# Side-chain replacements in a minibinder against gluconokinase

The site on gluconokinase poses a problem of mixed chemistry. Methionine, leucine and proline side chains lie among charged residues and exposed backbone, so a binder must cover nonpolar surface without stranding the polar groups beside it.

Target sequence: MSTAPSQPQFEPARIIIVMGVSSSGKSTIGAALGRALHAPFLDGDKYHPEANVEKMRNGIPLTDEDRWPWLEALSAALVEAAEKKNVAVGACSALRKTYRDFITEKAGEPVLFVYLDGSRDVIGERMAKRHHEYMPTSLLDSQFATLEVPDPDTENVLKVPVTDPVNRIVTTVTAALPQHKSFKRWQ

Starting minibinder, 88 residues: QSSSAFWNDDKNPALNRIIREFAELFRKFGIDLSEERIRESLKEHGSLFDENDDFVTPETIGKIFGFTPEQQKKYEEGVRRAREAAEQ

Structure prediction before any mutation:
Amino acid sequence: MSTAPSQPQFEPARIIIVMGVSSSGKSTIGAALGRALHAPFLDGDKYHPEANVEKMRNGIPLTDEDRWPWLEALSAALVEAAEKKNVAVGACSALRKTYRDFITEKAGEPVLFVYLDGSRDVIGERMAKRHHEYMPTSLLDSQFATLEVPDPDTENVLKVPVTDPVNRIVTTVTAALPQHKSFKRWQ
Amino acid sequence: QSSSAFWNDDKNPALNRIIREFAELFRKFGIDLSEERIRESLKEHGSLFDENDDFVTPETIGKIFGFTPEQQKKYEEGVRRAREAAEQ
């Protein structure tokens, strides 16, 4: 008998969201996955409602209440893209379980979260190298404090080490999909 | 209008370190802003990251921390100088 007797917690999904804290590489990995899967990659920022765009234009930070309509719009865009192209890839930090649950609810179908998994120290080093010249590196602690690490036993998530090369992360994700070129819409 | 539990936890050493580091950064740019003012601003505004994990703009920083026009100019010059040094 296998030492992992439970079935994979991974449900088949045509919508993939790369998630993680600041500086984990979400956009880089999301774009690479889109290319490998011949799928559109949706940058979450493009789906903010006009009210949020106006706030950002004026340098006003968004509140949590601003996020719900945005996450709904992102979810709808991902569904539309997947309907046309069979698979869609998004990027969203999605740090709290309630955000992940909301996205999945609004999508109305399974969503696979790809969590870029790295320690505070590893990701902090990456942040420092990206030259965020006016951001105290300790701000990353607030991201980790917000992060509710997804649990593969209760969430549709695939964890990948943030330290793996981009090509390896892409291979790991695509190999975990049931049939990446014949992936079917779940019922 | 929201704030996370992190930004409201006055006992959290990580929050206190962030406040001290902002005070030090602002002081290096010639901006004298108290730790109490920084704490109040962070409690009121919450996260300083957008959904793509980019740090908010220098204009947004000035609005969050209530910079005067003179302080805003000093902050933006400090950011400019730091960016130029990194490009060497």
């Amino acid at each position: 008998m296998s030492t992992a007797p439970s079935q994979p917690q991974f449900e088949p999904a045509r919508i993939i969201i790369v998630m993680g804290v600041s500086s984990s590489g979400k956009s880089t990995i999301g774009a690479a996955l889109g290319r490998a899967l011949h799928a559109p990659f949706l940058d979450g920022d493009k789906y903010h409602p006009e009210a949020n765009v106006e706030k950002m234009r004026n340098g006003i930070p968004l509140t949590d209440e601003d996020r719900w309509p945005w996450l709904e719009a992102l979810s709808a865009a991902l569904v539309e893209a997947a309907e046309k192209k069979n698979v869609a890839v998004g990027a969203c930090s999605a740090l709290r379980k309630t955000y992940r649950d909301f996205i999945t609810e609004k999508a109305g179908e399974p969503v696979l979260f790809v969590y870029l998994d790295g320690s505070r120290d590893v990701i902090g080093e990456r942040m420092a190298k990206r030259h965020h010249e006016y951001m105290p590196t300790s701000l990353l602690d607030s991201q980790f404090a917000t992060l509710e690490v997804p649990d593969p036993d209760t969430e549709n998530v695939l964890k990948v080490p943030v330290t793996d090369p981009v090509n390896r992360i892409v291979t790991t994700v695509t190999a975990a999909l049931p049939q990446h070129k014949s992936f079917k819409r779940w019922q | 209008q929201s704030s996370s539990a992190f930004w409201n936890d006055d006992k959290n050493p990580a929050l206190n370190r962030i406040i001290r580091e902002f005070a030090e950064l602002f002081r290096k740019f010639g901006i004298d802003l108290s730790e109490e003012r920084i704490r109040e601003s962070l409690k009121e505004h919450g996260s300083l990251f957008d959904e793509n994990d980019d740090f908010v703009t220098p204009e947004t920083i000035g609005k969050i921390f209530g910079f005067t026009p003179e302080q805003q100019k000093k902050y933006e010059e400090g950011v400019r100088r730091a960016r130029e040094a990194a490009e060497q």

All structures and outcomes here are computed predictions, with no affinity measurement behind them. Each variant is compared with its parent, the best design up to that point. Replacements are always in the binder, and target residues are identified as such.

## K63H and A86H

Predicted affinity holds about level with K63H and A86H, and the parent stays. In helix 4, K63 hydrogen-bonds to the backbone of target N58, whereas histidine bonds to neighboring G59. Position 86 in helix 5 goes from no steady contact to grazing target K129. Exchanging one backbone partner for another plausibly changes little.

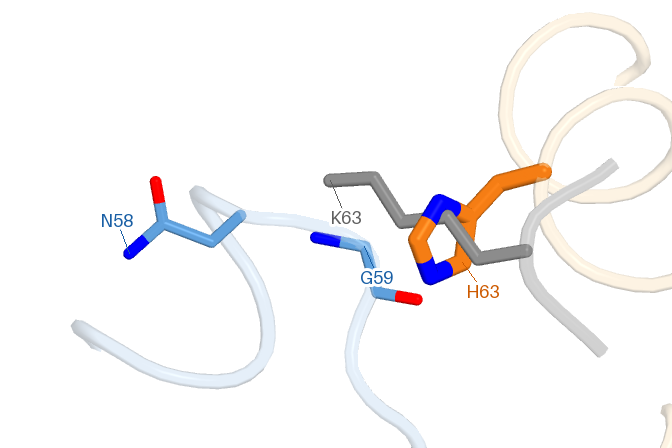
K63H beside target N58 and G59, with the old side chain gray, the new one orange and target residues blue. Here and below, any dashes link polar atoms that lie close in one sampled model; the discussion ignores those that don't recur across predictions.

## F6L and A82Y

Combining F6L with A82Y weakens the modelled interaction. In the parent, F6 of helix 1 lies against target D141, S142 and A145, and A82 of helix 5 meets target E133. Leucine may cover less surface than the ring, or tyrosine may be too bulky, but the variant cannot be placed reliably enough to tell.

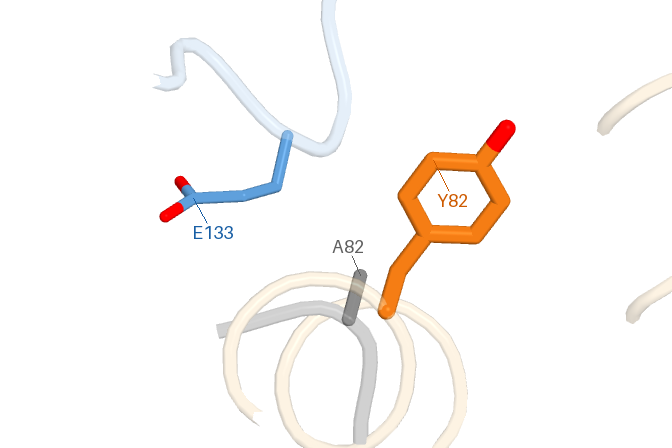
A82Y near target E133, with the variant laid onto the parent's pose.

## E21L and E51A

Predicted affinity falls with E21L and E51A. The parent's E21, in helix 2, rests on target P136 and hydrogen-bonds to S138. Its E51, in helix 3, forms a salt bridge with target R67 and touches H48 and W70. The variant's placement is uncertain, but neither new side chain can make those polar bonds, a likely source of the loss.

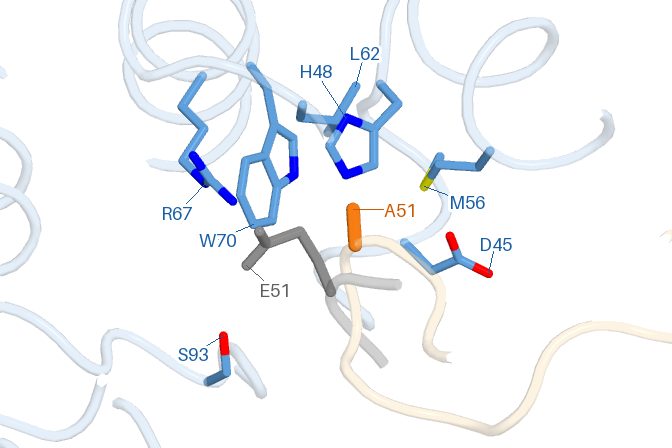
E51A among target residues including H48, R67 and W70.

## E21T and F49Y

The pair E21T and F49Y also lowers predicted affinity, and yields no dependable model of the complex. Threonine may be too short to reach target S138 as glutamate does. In helix 3, F49 sits against target S22, L139 and Q143, where an added hydroxyl could be hard to accommodate. Either replacement may be responsible.

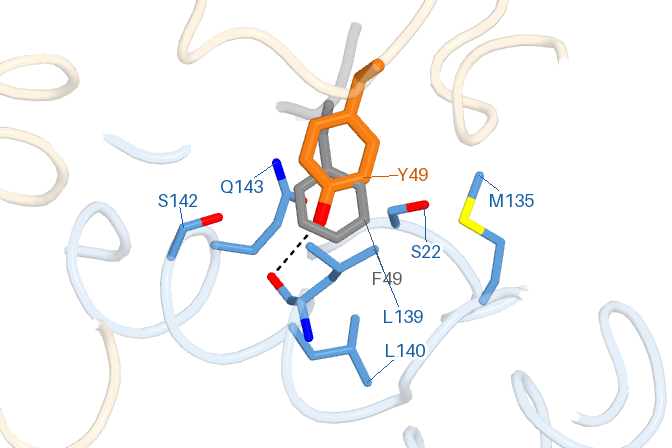
F49Y with target residues including S22, L139 and Q143.

## D53M and T60K

With D53M and T60K, predicted affinity rises sharply, and this variant becomes the parent. In helix 3, D53 contacts target S22 and forms a salt bridge with K26. Methionine gives up the bridge and settles among target S22, M127, M135, L139 and Q143. In helix 4, position 60 moves from target G59 and P61 to M56 as the whole binder shifts.

Burying a flexible, nonpolar side chain among methionines and leucine is an attractive explanation, since it avoids the cost of stripping water from a carboxylate. This variant alone, however, cannot divide the credit.

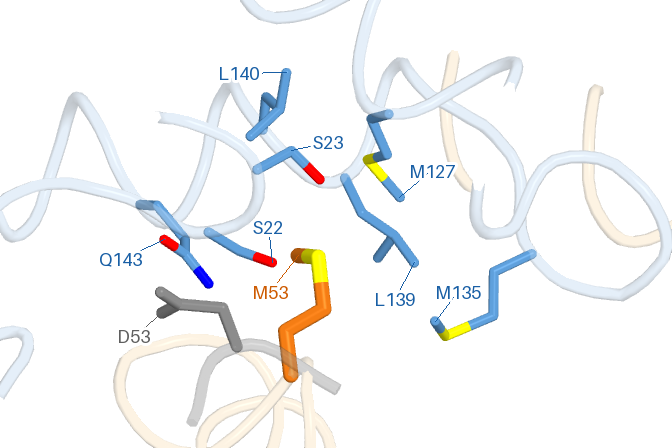
D53M among target residues including S22, M127, M135, L139 and Q143.

## E51Y and M53S

The modelled interaction gets weaker with E51Y and M53S, so neither is kept. Position 51 leaves target L95 and Y99 to hydrogen-bond with R67. Serine at 53 makes no lasting contact, vacating the largely nonpolar pocket that methionine fills. The tyrosine's new bond may be too little to repay that loss.

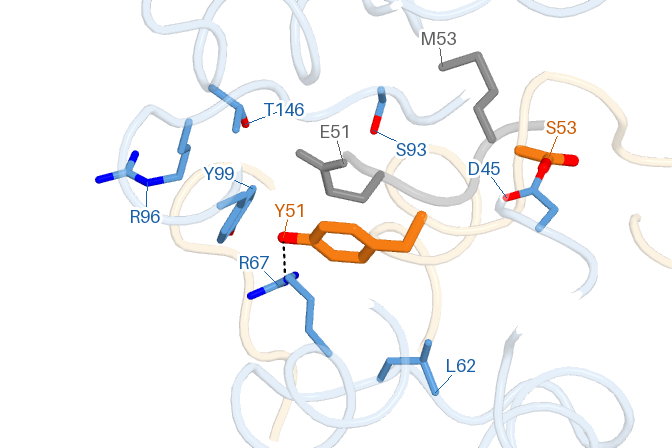
E51Y and M53S, with target residues including R67, Y99 and T146.

## S47P and L48S

Together, S47P and L48S raise predicted affinity, and both pass into the new parent. In helix 3, proline rests against target P61, which S47 only brushes. Position 48 trades leucine's contacts with target M56, G59 and P61 for a hydrogen bond to the G59 backbone, while binder E51 regains its salt bridge to target R67. Proline may add nonpolar contact and stiffen the local backbone, though its effect is not separated from the serine's.

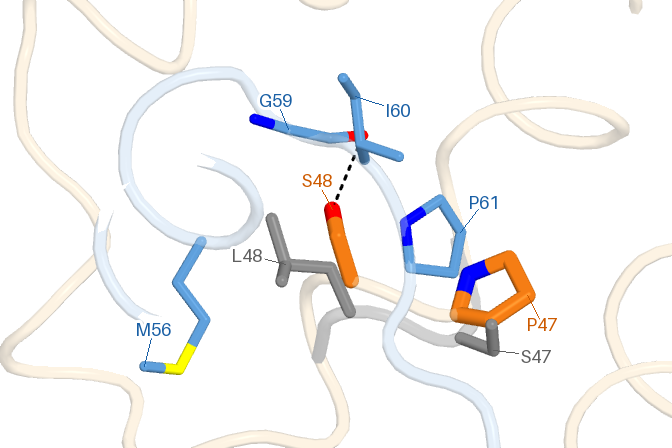
S47P and L48S beside target M56, G59, I60 and P61.

## H45S and K63Y

Introducing H45S and K63Y makes the modelled interaction weaker. In the parent, H45 of helix 3 hydrogen-bonds to the backbone of target G59, and K63 bonds to target N58. Serine only skims target P61 and L62, and tyrosine lies against target G59 without a hydrogen bond. The binder shifts and its P47 leaves target P61, suggesting that these polar links help position it along the target loop.

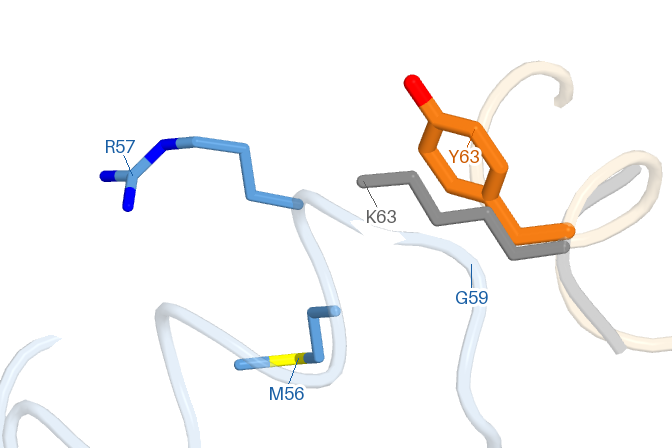
K63Y near target M56, R57 and G59, with the parent laid onto the new pose.

## S3D and F22H

Predicted affinity falls steeply with S3D and F22H. In helix 1, S3 scarcely reaches the target, whereas aspartate pairs with target R67 but also approaches the negatively charged D64. In helix 2, F22 covers target M135, P136 and L139, and histidine loses the M135 contact. A polar ring probably suits this hydrophobic patch poorly, and charge repulsion may add to the cost.

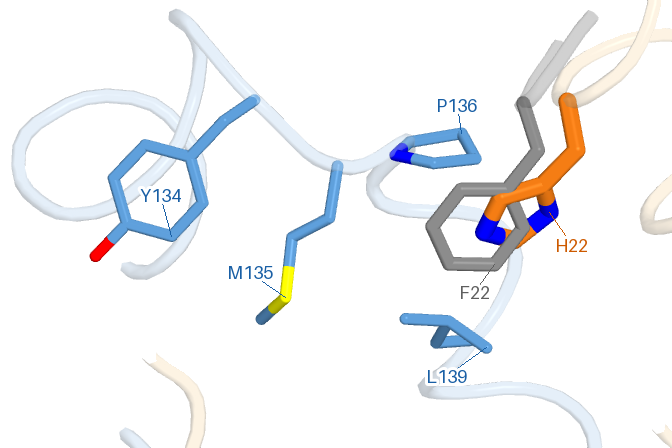
F22H against target Y134, M135, P136 and L139.

## I18L and N52S

The modelled interaction is essentially unchanged by I18L and N52S, and the parent is retained. Leucine in helix 2 keeps isoleucine's contacts with target S138 and L139 and adds P136. Serine in helix 3 preserves asparagine's hydrogen bond to target D45. Both appear conservative enough to do the same work as before.

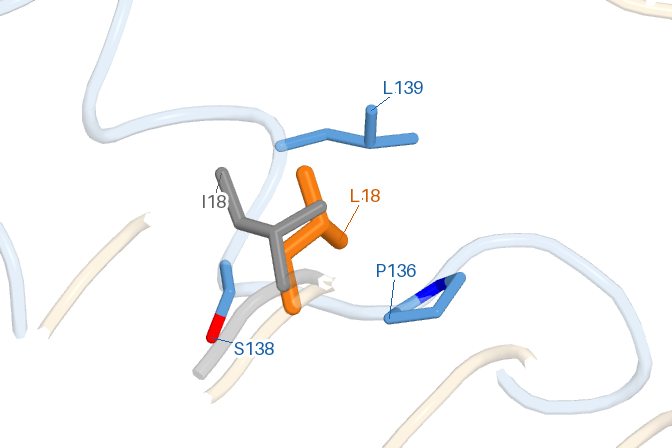
I18L beside target P136, S138 and L139.

## F22L and S48L

A large drop in predicted affinity follows F22L and S48L. The variant has no trustworthy placement, so only the old contacts offer clues. It removes the aromatic ring from target M135, P136 and L139, along with the serine that bonds to target G59. Since the F22H variant also fares badly, suspicion falls on the loss of phenylalanine, although neither variant isolates it.

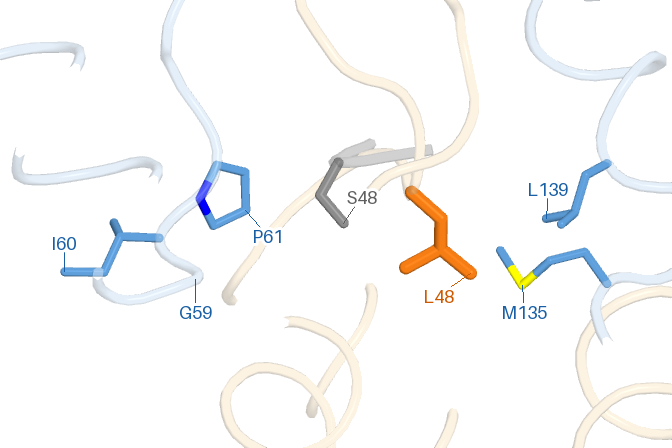
S48L with target residues including G59, I60 and P61.

## I61A and Y75S

The modelled interaction becomes much weaker with I61A and Y75S. In helix 5, Y75 lies against target Y134 and hydrogen-bonds to its backbone, while I61 of helix 4 lightly touches the same residue. Both smaller side chains still contact it, but the binder shifts and loses backbone hydrogen bonds to target Q143 and S22. The larger residues may brace the binder in its original orientation.

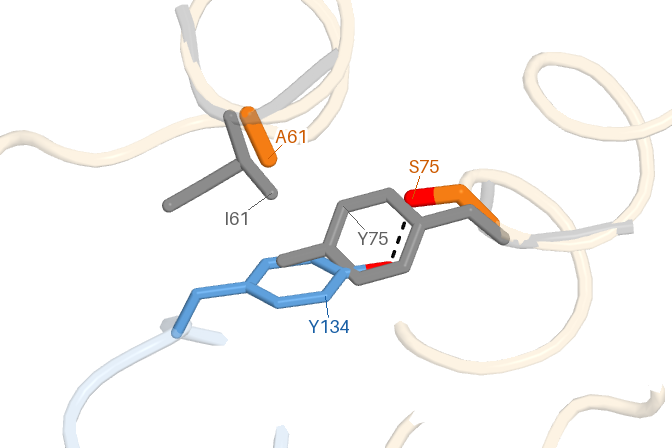
I61A and Y75S around target Y134, with the parent laid onto the new pose.

## F55Y and A82E

F55Y and A82E leave predicted affinity about where it is, and are not carried forward. Tyrosine in helix 3 keeps the ring's contacts with target D45 and M56 and adds a hydrogen bond to the D45 backbone. Glutamate touches target E133, as alanine does. The new bond may be offset by binder E51 losing its backbone bond to target Q143.

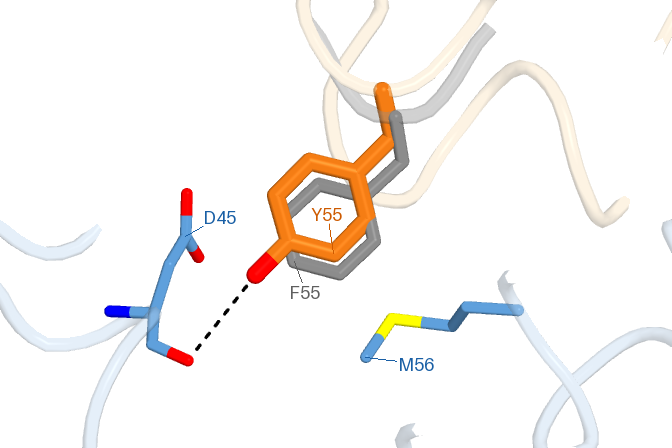
F55Y beside target D45 and M56.

## I18Y and L25V

With I18Y and L25V, both in helix 2, predicted affinity falls a long way. Tyrosine keeps isoleucine's contacts with target S138 and L139 and hydrogen-bonds to their backbone, while valine loses most of leucine's contact with target Y134. Elsewhere, binder F49, E51 and M53 lose backbone hydrogen bonds to the target. The bulkier ring may make its local gains at the expense of helix 3.

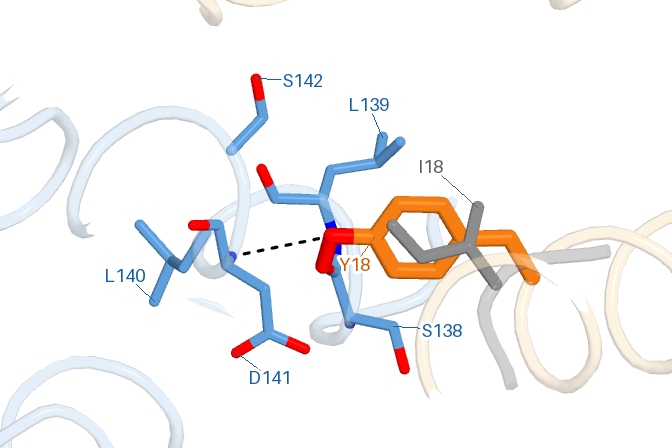
I18Y along target S138 through S142.

## R17H and D50L

The variant carrying R17H and D50L has a far weaker modelled interaction. In helix 2, R17 forms a salt bridge with target D141, whereas the shorter, mostly neutral histidine just grazes target S138. In helix 3, D50 hydrogen-bonds to target S142, and leucine offers only a backbone bond to target Q143. This polar face of the target helix seems to need polar partners.

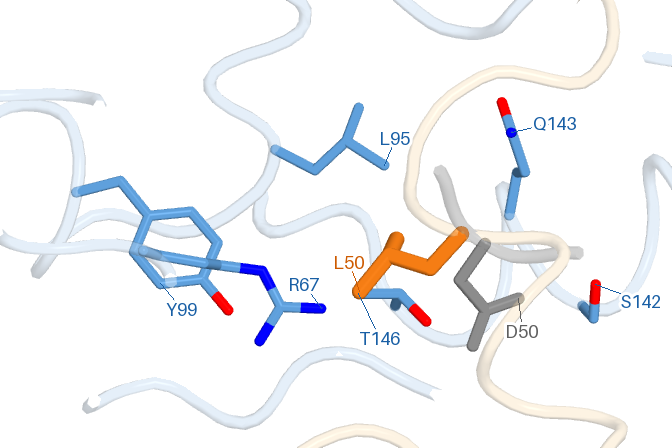
D50L with target residues including S142, Q143 and T146.

## S48L and K60T

Predicted affinity rises with S48L and K60T, and both are kept. Leucine gives up serine's hydrogen bond but spreads across target M56, G59 and P61. Threonine bonds to the backbone of target R57, where lysine bonds to that of M56. Binder F49 also regains contact with target M135.

Broader nonpolar coverage may contribute to the gain. The result also suggests that F22L drives the earlier loss with S48L, and that the earlier gain with L48S owes more to S47P.

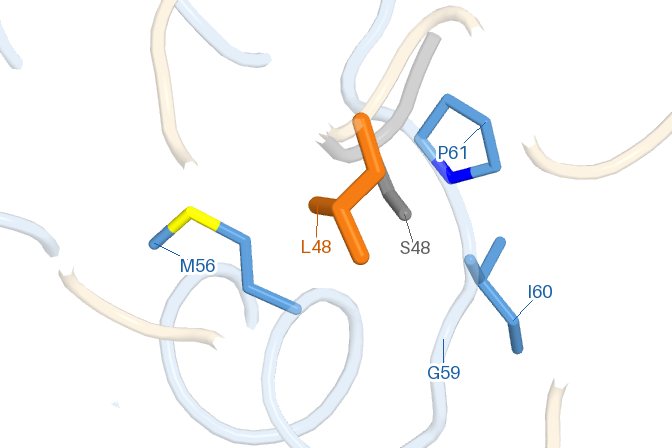
S48L beside target M56, G59, I60 and P61.

## The resulting design and what the target favors

The variant with S48L and K60T is the best overall, with a confidently modelled interface and far higher predicted affinity than the start. Because positions 48 and 60 return to their starting residues, it differs from the start only by S47P and D53M.

Final sequence: QSSSAFWNDDKNPALNRIIREFAELFRKFGIDLSEERIRESLKEHGPLFDENMDFVTPETIGKIFGFTPEQQKKYEEGVRRAREAAEQ

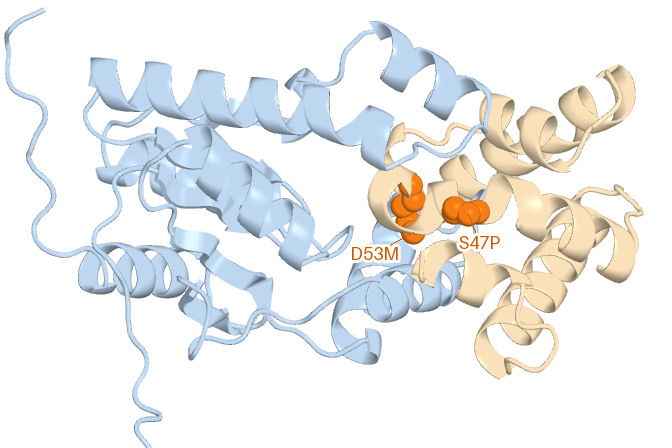
The final complex, with the target pale blue, the binder pale orange and the side chains of S47P and D53M as orange spheres.

The predictions favor a nonpolar center built on helix 3: methionine at binder position 53 among target M127, M135 and L139, and proline at 47 with leucine at 48 against the target loop around P61. Inferences from paired replacements also favor keeping phenylalanine at 6, 22 and 49, tyrosine at 75 and medium-sized aliphatic residues at 18, 25 and 61. Either phenylalanine or tyrosine serves at 55.

Around that center, the predictions favor polar binder residues: arginine at 17, E21 and D50 for target S138 and S142, and hydrogen-bonding side chains at 45, 60 and 63 for target R57 through G59. They argue against charged or small polar residues at 53, trimming the aromatic residues at 22 and 75, and adding bulk at 18, even when it brings new hydrogen bonds.